The target was the acid stress chaperone HdeB from Ancylobacter defluvii.

Target sequence: MKYAVAVVAFVLSASPVMADKWDLSTMTCKQFIDSDKSTIGIILSWLDAYYKDEDAPPVIDTDKFVQNAEKLGAYCAINPQIGLITATDSLFGSE

Starting antibody Fv, with heavy (HC) and light (LC) chains each numbered sequentially: VH: EVQLQQSGAEVVRSGASVKLSCTASGFTLTNYALHWVKQRPEKGLEWIGWIFGTDETKYVPKFQGKATMTADTSSNTAYLQLSSLTSEDTAVYYCNAQRYLYGELFDYWGQGTLVTVSA VL: DIVMTQSQKFMSTSVGDRVSITCKASQNIDNFLAWYQQKPGQSPKLMIYSASTRHTGVPDRFTGSGSGTDFTLTISNMQSEDLADYFCQQYSNSIFTFGAGTKLELK

Modelled complex:
């Protein structure tokens, strides 16, 4: 079938996953809540660890994880213009 | 299963105060921003403000001093108190909450509460 | 406050038509724009957020477009159940504001 073999291959090379570095200090709340599900999950998992005490046991409390994820999403929705880390420091930062 | 249930209609005298309630089921209200919206008959929607948790609030300037938003975790209920009522306060008042769960937005509205201010 | 202007208060339309409702912000709000639908006696319903993202369950005939200060909600192949008031709303900061609304009516 001749019409099916013409391939435009310039920008459509594979799901364009490149090795990425994410600097969360430059991410806004809007960028965070507009991210795809897998990106949100990665960031939330990292943030969960980032705000633990250094001597905390290696335990993930899934109920708290979900509560914190929803709280962060809600906070970012009313503050879309602020940085993500500003939001997480406000919600989860400790002295 | 998720609902915002608002208190019933109110008829109140000019100069009085009224306290409206909005009770959530299916989620913990104080983990989210709870918004209040005013709609006068044949008028548009006006955003009053939001409460996040039990004590973080933001009001549109014209509602500073008119509206007071509070929330109670144990009853899962948000409140809107309107003071020094005038005919301008006759309106339907809505509560609204938005949940963000892994990139999905869920938008919930209460059914509205009519407040009628009589002379 | 950021003023949101919907210049058309009423629009006459027919089933099957393509209808465009406009909204203008008094300053740049990037894409922090939502569209709400409201039918008589009902609460507002979120249709579009982030200027162009359809809320879950909203039919494909609803399309949001624009950024900055000028925004459009387009309804292709208008249906009788789409007759309603439509409000734009900005959320670019912590104080939200609505446009005055546009009511769709049958010709």
């Amino acid at each position: 079938m001749k019409y099916a073999v013409a391939v435009v291959a310039f920008v459509l090379s594979a799901s364009p996953v490149m090795a990425d570095k994410w600097d969360l200090s430059t991410m806004t709340c809007k960028q965070f809540i507009d991210s795809d599900k897998s990106t949100i999950g990665i960031i939330l998992s990292w943030l969960d660890a980032y705000y633990k005490d250094e001597d905390a046991p290696p335990v993930i409390d899934t109920d708290k994880f979900v509560q914190n994820a929803e709280k962060l999403g809600a906070y970012c929705a009313i503050n879309p213009q602020i940085g993500l880390i500003t939001a997480t420091d406000s919600l989860f930062g400790s002295e | 299963e998720v609902q915002l249930q608002q208190s019933g209609a109110e008829v109140v005298r000019s100069g009085a105060s009224v306290k409206l309630s909005c009770t959530a089921s299916g989620f913990t209200l104080t983990n989210y921003a709870l918004h209040w919206v005013k709609q006068r008959p044949e008028k548009g929607l006006e955003w009053i403000g939001w409460i996040f948790g039990t004590d973080e609030t933001k009001y549109v300037p014209k509602f500073q001093g008119k509206a007071t938003m509070t929330a109670d975790t144990s009853s899962n209920t948000a409140y809107l108190q309107l003071s020094s009522l005038t005919s301008e306060d006759t309106a339907v008042y809505y509560c609204n909450a938005q949940r963000y769960l892994y990139g999905e937005l869920f938008d919930y509205w209460g059914q509205g509460t009519l407040v009628t201010v009589s002379a | 406050d950021i003023v949101m202007t919907q210049s058309q208060k009423f629009m006459s339309t027919s089933v099957g038509d393509r209808v465009s409702i406009t909204c203008k912000a008094s300053q740049n709000i990037d894409n922090f724009l939502a569209w709400y639908q409201q039918k008589p006696g009902q609460s507002p319903k979120l249709m579009i957020y982030s200027a162009s993202t359809r809320h879950t369950g909203v039919p494909d005939r609803f399309t949001g477009s624009g950024s900055g200060t000028d925004f459009t909600l387009t309804i292709s192949n208008m249906q009788s159940e789409d007759l309603a008031d439509y409000f734009c709303q900005q959320y670019s900061n912590s104080i939200f504001t609505f446009g005055a609304g546009t009511k769709l009516e049958l010709k």

All structures and binding outcomes described here were predicted by computation, and none was measured.

Trial 1 combined LC S92→Y and LC S94→F. LC S92 had grazed target P80 and Q81, while LC S94 had hydrogen-bonded to target N79 and the I78 backbone. Predicted binding was much weaker, and no reliable complex emerged. Two aromatic rings may have been too bulky beside this target loop.

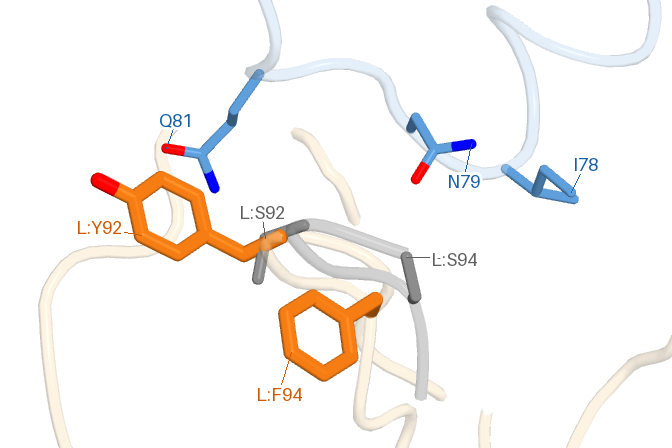
LC S94→F and S92→Y near target I78, N79 and Q81, with old side chains gray, new ones orange and target residues blue. Dashes in these pictures mark polar contacts in a single prediction; some don't hold up in repeat predictions, and the text doesn't count them.

Trial 2 paired HC Y102→P with LC N93→Y. The original tyrosine had rested against target K37 and L44, and the asparagine had brushed target I78 and Q81. The variant was predicted to bind far more weakly. Its placement was uncertain, but proline could have both removed useful packing and distorted CDR-H3.

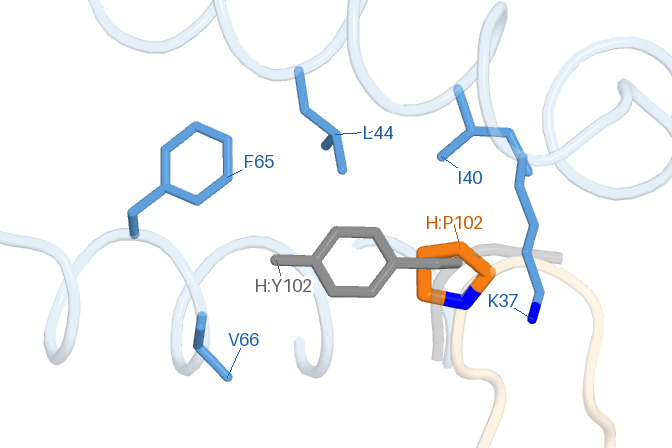
HC Y102→P with target K37, I40, L44, F65 and V66.

Trial 3 introduced HC L34→I, at a position without lasting target contact, and LC Y91→L, where tyrosine had skimmed target P80. Predicted binding was stronger, and this variant became the current lead. The contacts at both positions were essentially unchanged and did not explain the gain; altered packing beneath the binding loops was one possibility.

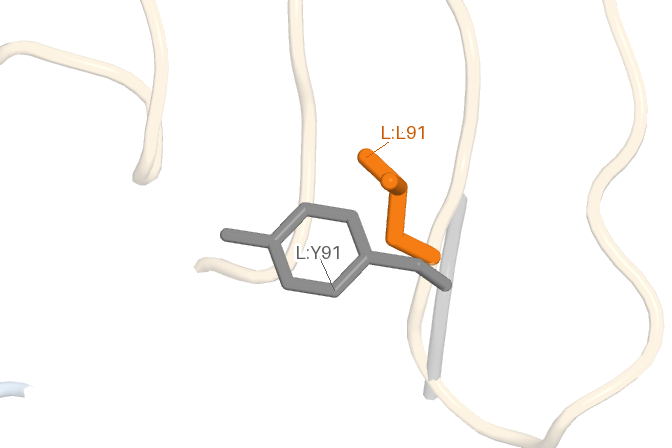
LC Y91→L, with no target residue near enough to show.

Trial 4 tested HC F52→I and LC S50→K. The phenylalanine had lain against target K71, A74, Y75, I78 and L91, and the serine had hydrogen-bonded to target K30. Predicted binding weakened sharply, leaving no dependable model. Isoleucine may have covered the largely nonpolar patch poorly, or the new lysine may have repelled target K30.

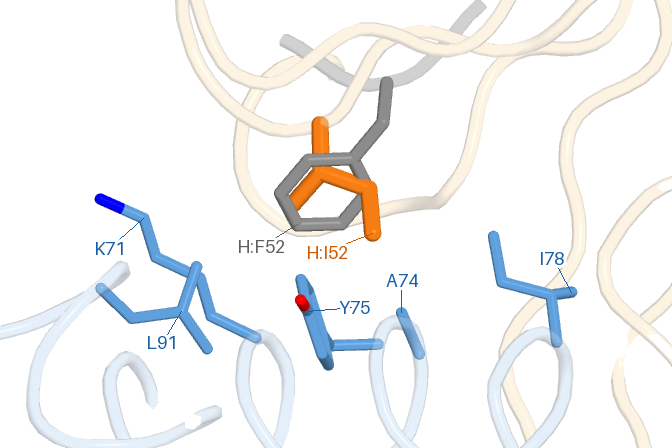
HC F52→I among target K71, A74, Y75, I78 and L91.

In trial 5, HC F52→W enlarged the ring facing that same patch, and LC D30→P replaced a residue in marginal contact with target Q81. The result was much weaker predicted binding, with no settled orientation. The patch might have suited the size and shape of phenylalanine specifically, although proline could also have disturbed CDR-L1.

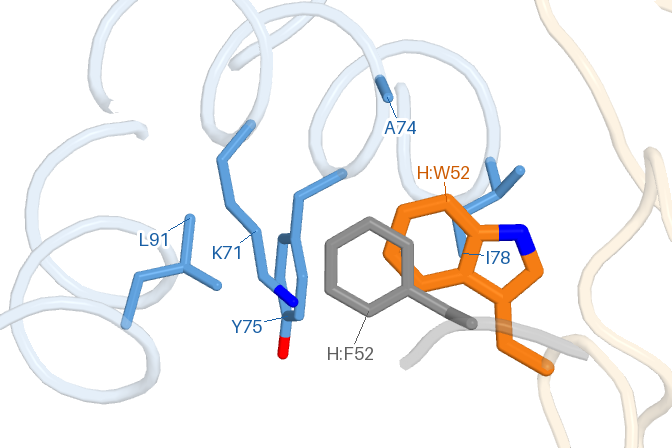
HC F52→W among target K71, A74, Y75, I78 and L91.

Trial 6 made HC N31→L and HC R99→K. The asparagine had touched target K71, and the arginine had formed a salt bridge with target E70. Binding was predicted to be weaker. HC L31 reached target Q67 and K71, HC K99 kept the bridge, and HC Y102 gained contact with target K37 and I40. However, HC Y100 lost target G73 and A77, and HC L101 lost target E70, suggesting an unfavorable shift of CDR-H3.

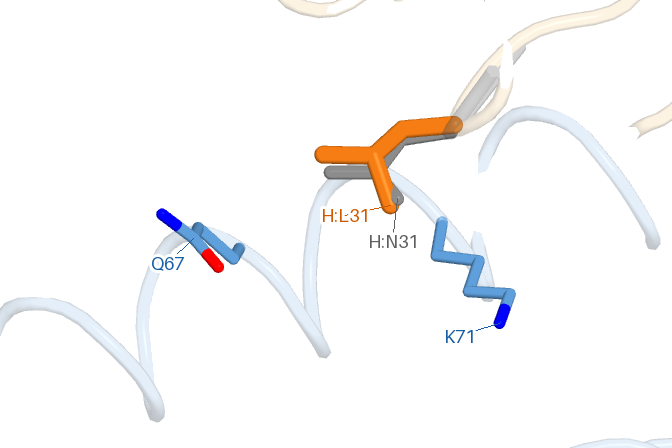
HC N31→L beside target Q67 and K71.

Trial 7 combined HC Q98→H with LC S94→G. The glutamine had made no persistent target contact, whereas the serine had hydrogen-bonded to target N79 and the I78 backbone. Predicted binding was far weaker, and the complex could not be modelled reliably. Glycine may have loosened CDR-L3, or histidine may have fitted poorly at the base of CDR-H3.

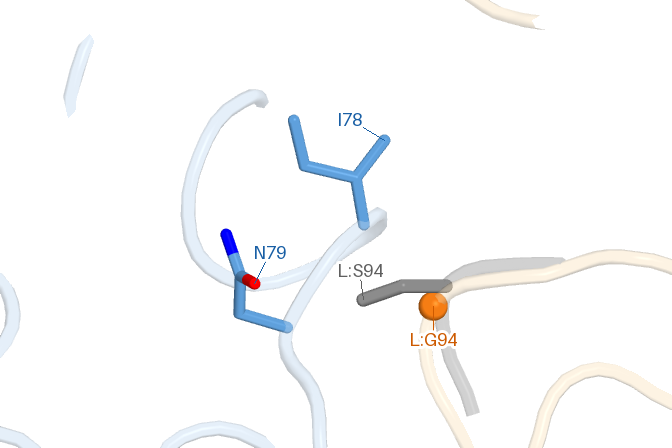
LC S94→G beside target I78 and N79.

Trial 8 introduced LC F32→V and LC S92→R. The ring had contacted target K30, P80 and Q81, and the serine had shared a backbone hydrogen bond with target Q81. Much weaker predicted binding followed, without a trustworthy pose. Valine may have lacked reach, or arginine may have crowded the target loop.

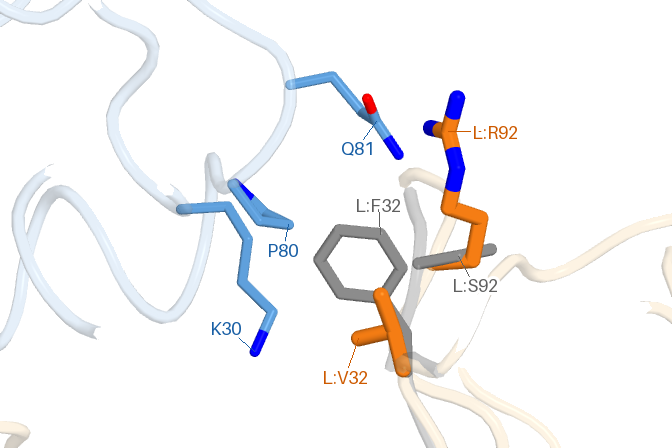
LC F32→V and S92→R, overlaid on the current lead's pose, with target K30, P80 and Q81.

Trial 9 tested HC N31→Y and HC G103→K. The asparagine had lain against target K71, and the glycine had just reached target I33 and I40. This pair greatly weakened predicted binding. No new contacts could be assigned with confidence, but lysine may have cost CDR-H3 the space or flexibility that glycine allowed.

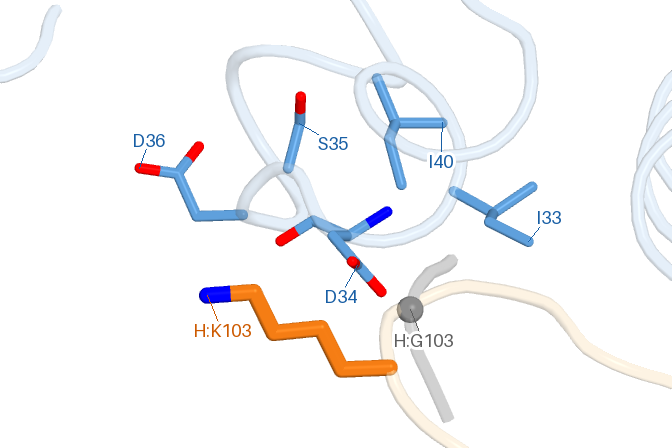
HC G103→K near target I33, D34, S35, D36 and I40.

Trial 10 made HC Q98→T and HC R99→T, replacing a glutamine without regular target contact and the arginine paired with target E70. Predicted binding was stronger, and both substitutions entered the current lead. HC T99 hydrogen-bonded to the backbone of target E70 and A74 and nestled against A74, which HC T98 grazed and HC Y32 no longer packed against. HC L101 gained target A69, and HC Y102 gained target K37. A short polar residue close to the helix may have been worth more than the salt bridge.

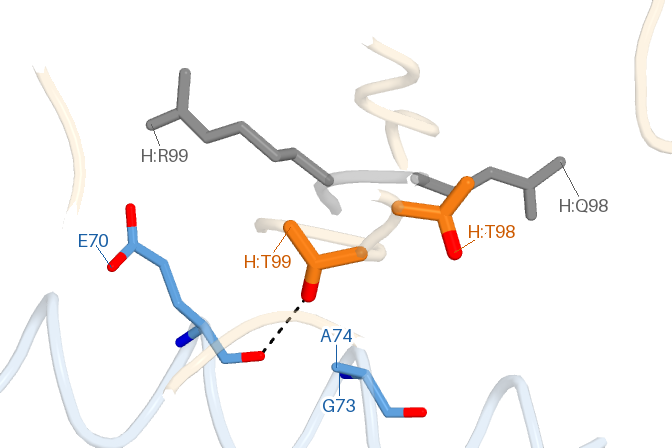
HC R99→T and Q98→T with target E70, G73 and A74.

Trial 11 paired LC N31→D with LC F32→L. The asparagine had lightly touched target D34, and the ring had leaned on target K30 and P80. Predicted binding was much weaker. Leucine kept those contacts, and aspartate formed a salt bridge with target K30 but sat near target D34, where like charges probably repelled. HC T99 and L101 also lost interactions with target E70.

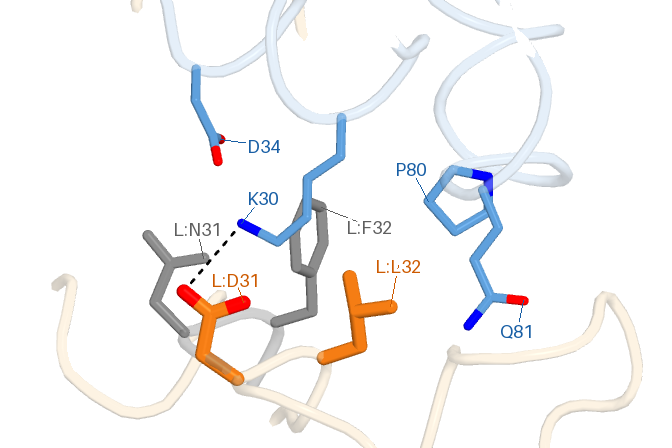
LC F32→L and N31→D with target K30, D34, P80 and Q81.

Trial 12 combined HC E104→K, at a position lacking consistent target contact, with LC F32→L, again replacing the ring against target K30 and P80. The variant was expected to bind far more weakly and had no well-defined pose. Contacts gave no explanation; either the charge reversal or the leucine could have been responsible.

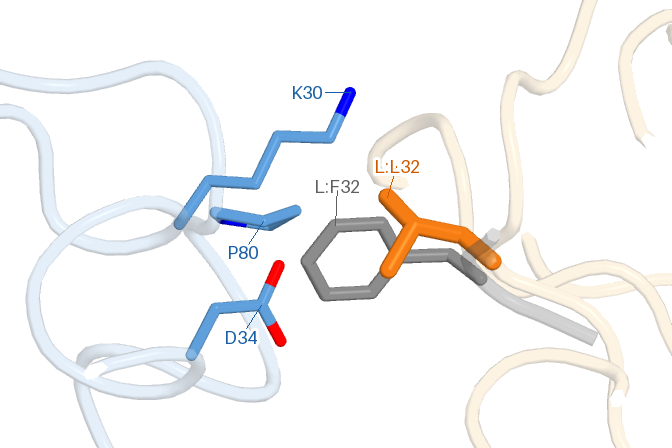
LC F32→L, overlaid on the current lead's pose, with target K30, D34 and P80.

Trial 13 introduced HC F106→I and LC I95→P, where neither original residue had steadily engaged the target. Predicted binding strengthened, making this the current lead. Neither new residue made lasting target contact, while HC L101 lost target E70 and LC S94 lost its bond to the target I78 backbone. The contacts therefore left the gain unexplained, although the loops may have adopted a more favorable shape.

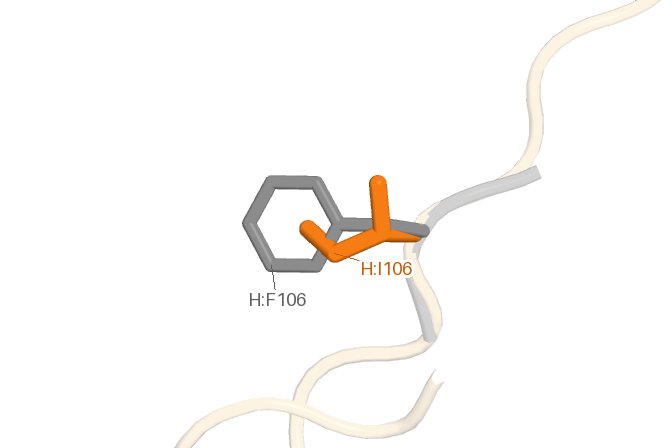
HC F106→I, with no target residue near enough to show.

Trial 14 tested HC Y102→F and LC F32→W. The tyrosine had covered target K37, I40, G41 and L44, and LC F32 had touched target K30 and I33. Predicted binding was about the same, so the current lead was retained. HC F102 kept all but target K37, and LC W32 added target P80 and a hydrogen bond to target D34. HC N31 lost its bond to target E70. Both rings seemed tolerated, although opposing effects could have cancelled.

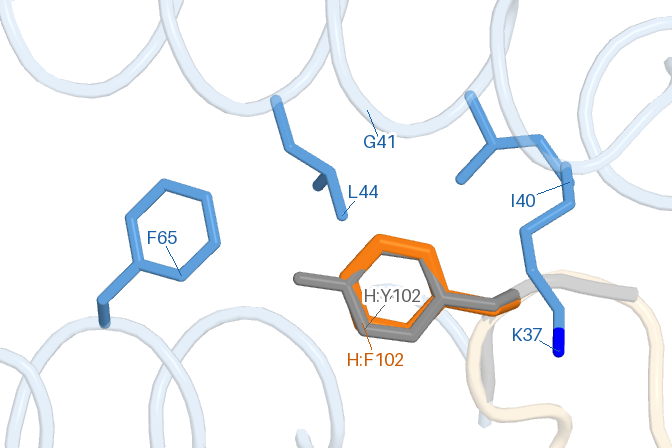
HC Y102→F with target K37, I40, G41, L44 and F65.

Trial 15 combined HC T99→N with LC F32→L. The threonine had bonded to the backbone of target E70 and A74, and the ring had met target K30 and I33. Predicted binding became much weaker. Asparagine preserved the backbone bonds, while leucine touched target K30 and P80 but missed I33. HC Y32 lost its bond to target E70, HC L101 traded target A69 for E70, and HC Y102 lost target K37. Leucine, common to three large losses, was a likely contributor but was never tested alone.

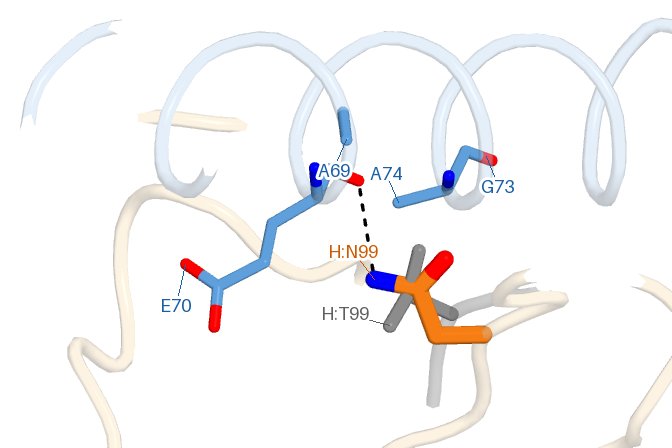
HC T99→N with target A69, E70, G73 and A74.

Trial 16 made LC D30→E and LC F32→K. The aspartate had formed a salt bridge with target K30, and the ring had rested on target K30 and I33. Predicted binding was essentially unchanged, and neither substitution was kept. Glutamate maintained the bridge but approached target D34, with which lysine formed its own salt bridge. HC T99 and L101 gained packing against target E70, while HC N31 lost its bond there. The new charge pair may have offset the missing ring.

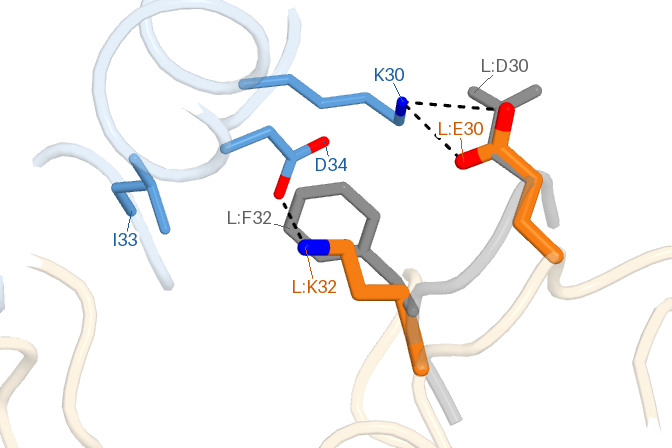
LC F32→K and D30→E with target K30, I33 and D34.

The best design came from trial 13 and carried HC L34→I, Q98→T, R99→T and F106→I with LC Y91→L and I95→P. Its interface was modelled with confidence, and its predicted binding was far stronger than that of the starting antibody.

Final sequence: VH: EVQLQQSGAEVVRSGASVKLSCTASGFTLTNYAIHWVKQRPEKGLEWIGWIFGTDETKYVPKFQGKATMTADTSSNTAYLQLSSLTSEDTAVYYCNATTYLYGELIDYWGQGTLVTVSA VL: DIVMTQSQKFMSTSVGDRVSITCKASQNIDNFLAWYQQKPGQSPKLMIYSASTRHTGVPDRFTGSGSGTDFTLTISNMQSEDLADYFCQQLSNSPFTFGAGTKLELK

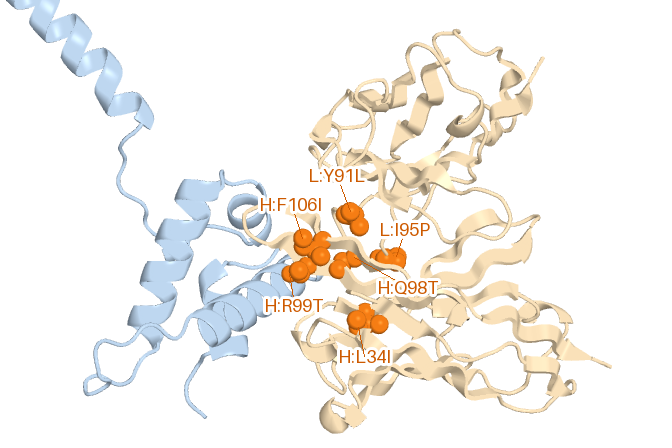
The final complex, with the target pale blue, the binder pale orange and side chains that differ from the start as orange spheres.

Overall, the predictions favored aromatic cover of the nonpolar patch around target I78, supplied by HC F52, HC W50 and LC F96. They also favored an aromatic ring at HC 102 against target I40, G41 and L44, with HC Y100 and L101 packing nearby. Short, polar HC T99 suited the backbone of target E70 and A74, while HC N31 and Y32 hydrogen-bonded to target E70. Around target K30 and D34, the favored arrangement was an acidic residue at LC 30, neutral asparagine at LC 31, and an aromatic ring or possibly lysine at LC 32.

Because substitutions came in pairs, individual effects remained inferences. With that limit, the predictions argued against replacing HC F52, placing proline at HC 102 or lysine at HC 103, enlarging LC S92, or exchanging LC S94 for phenylalanine or glycine. They likewise disfavored valine or leucine at LC 32 and an uncompensated negative charge beside target D34.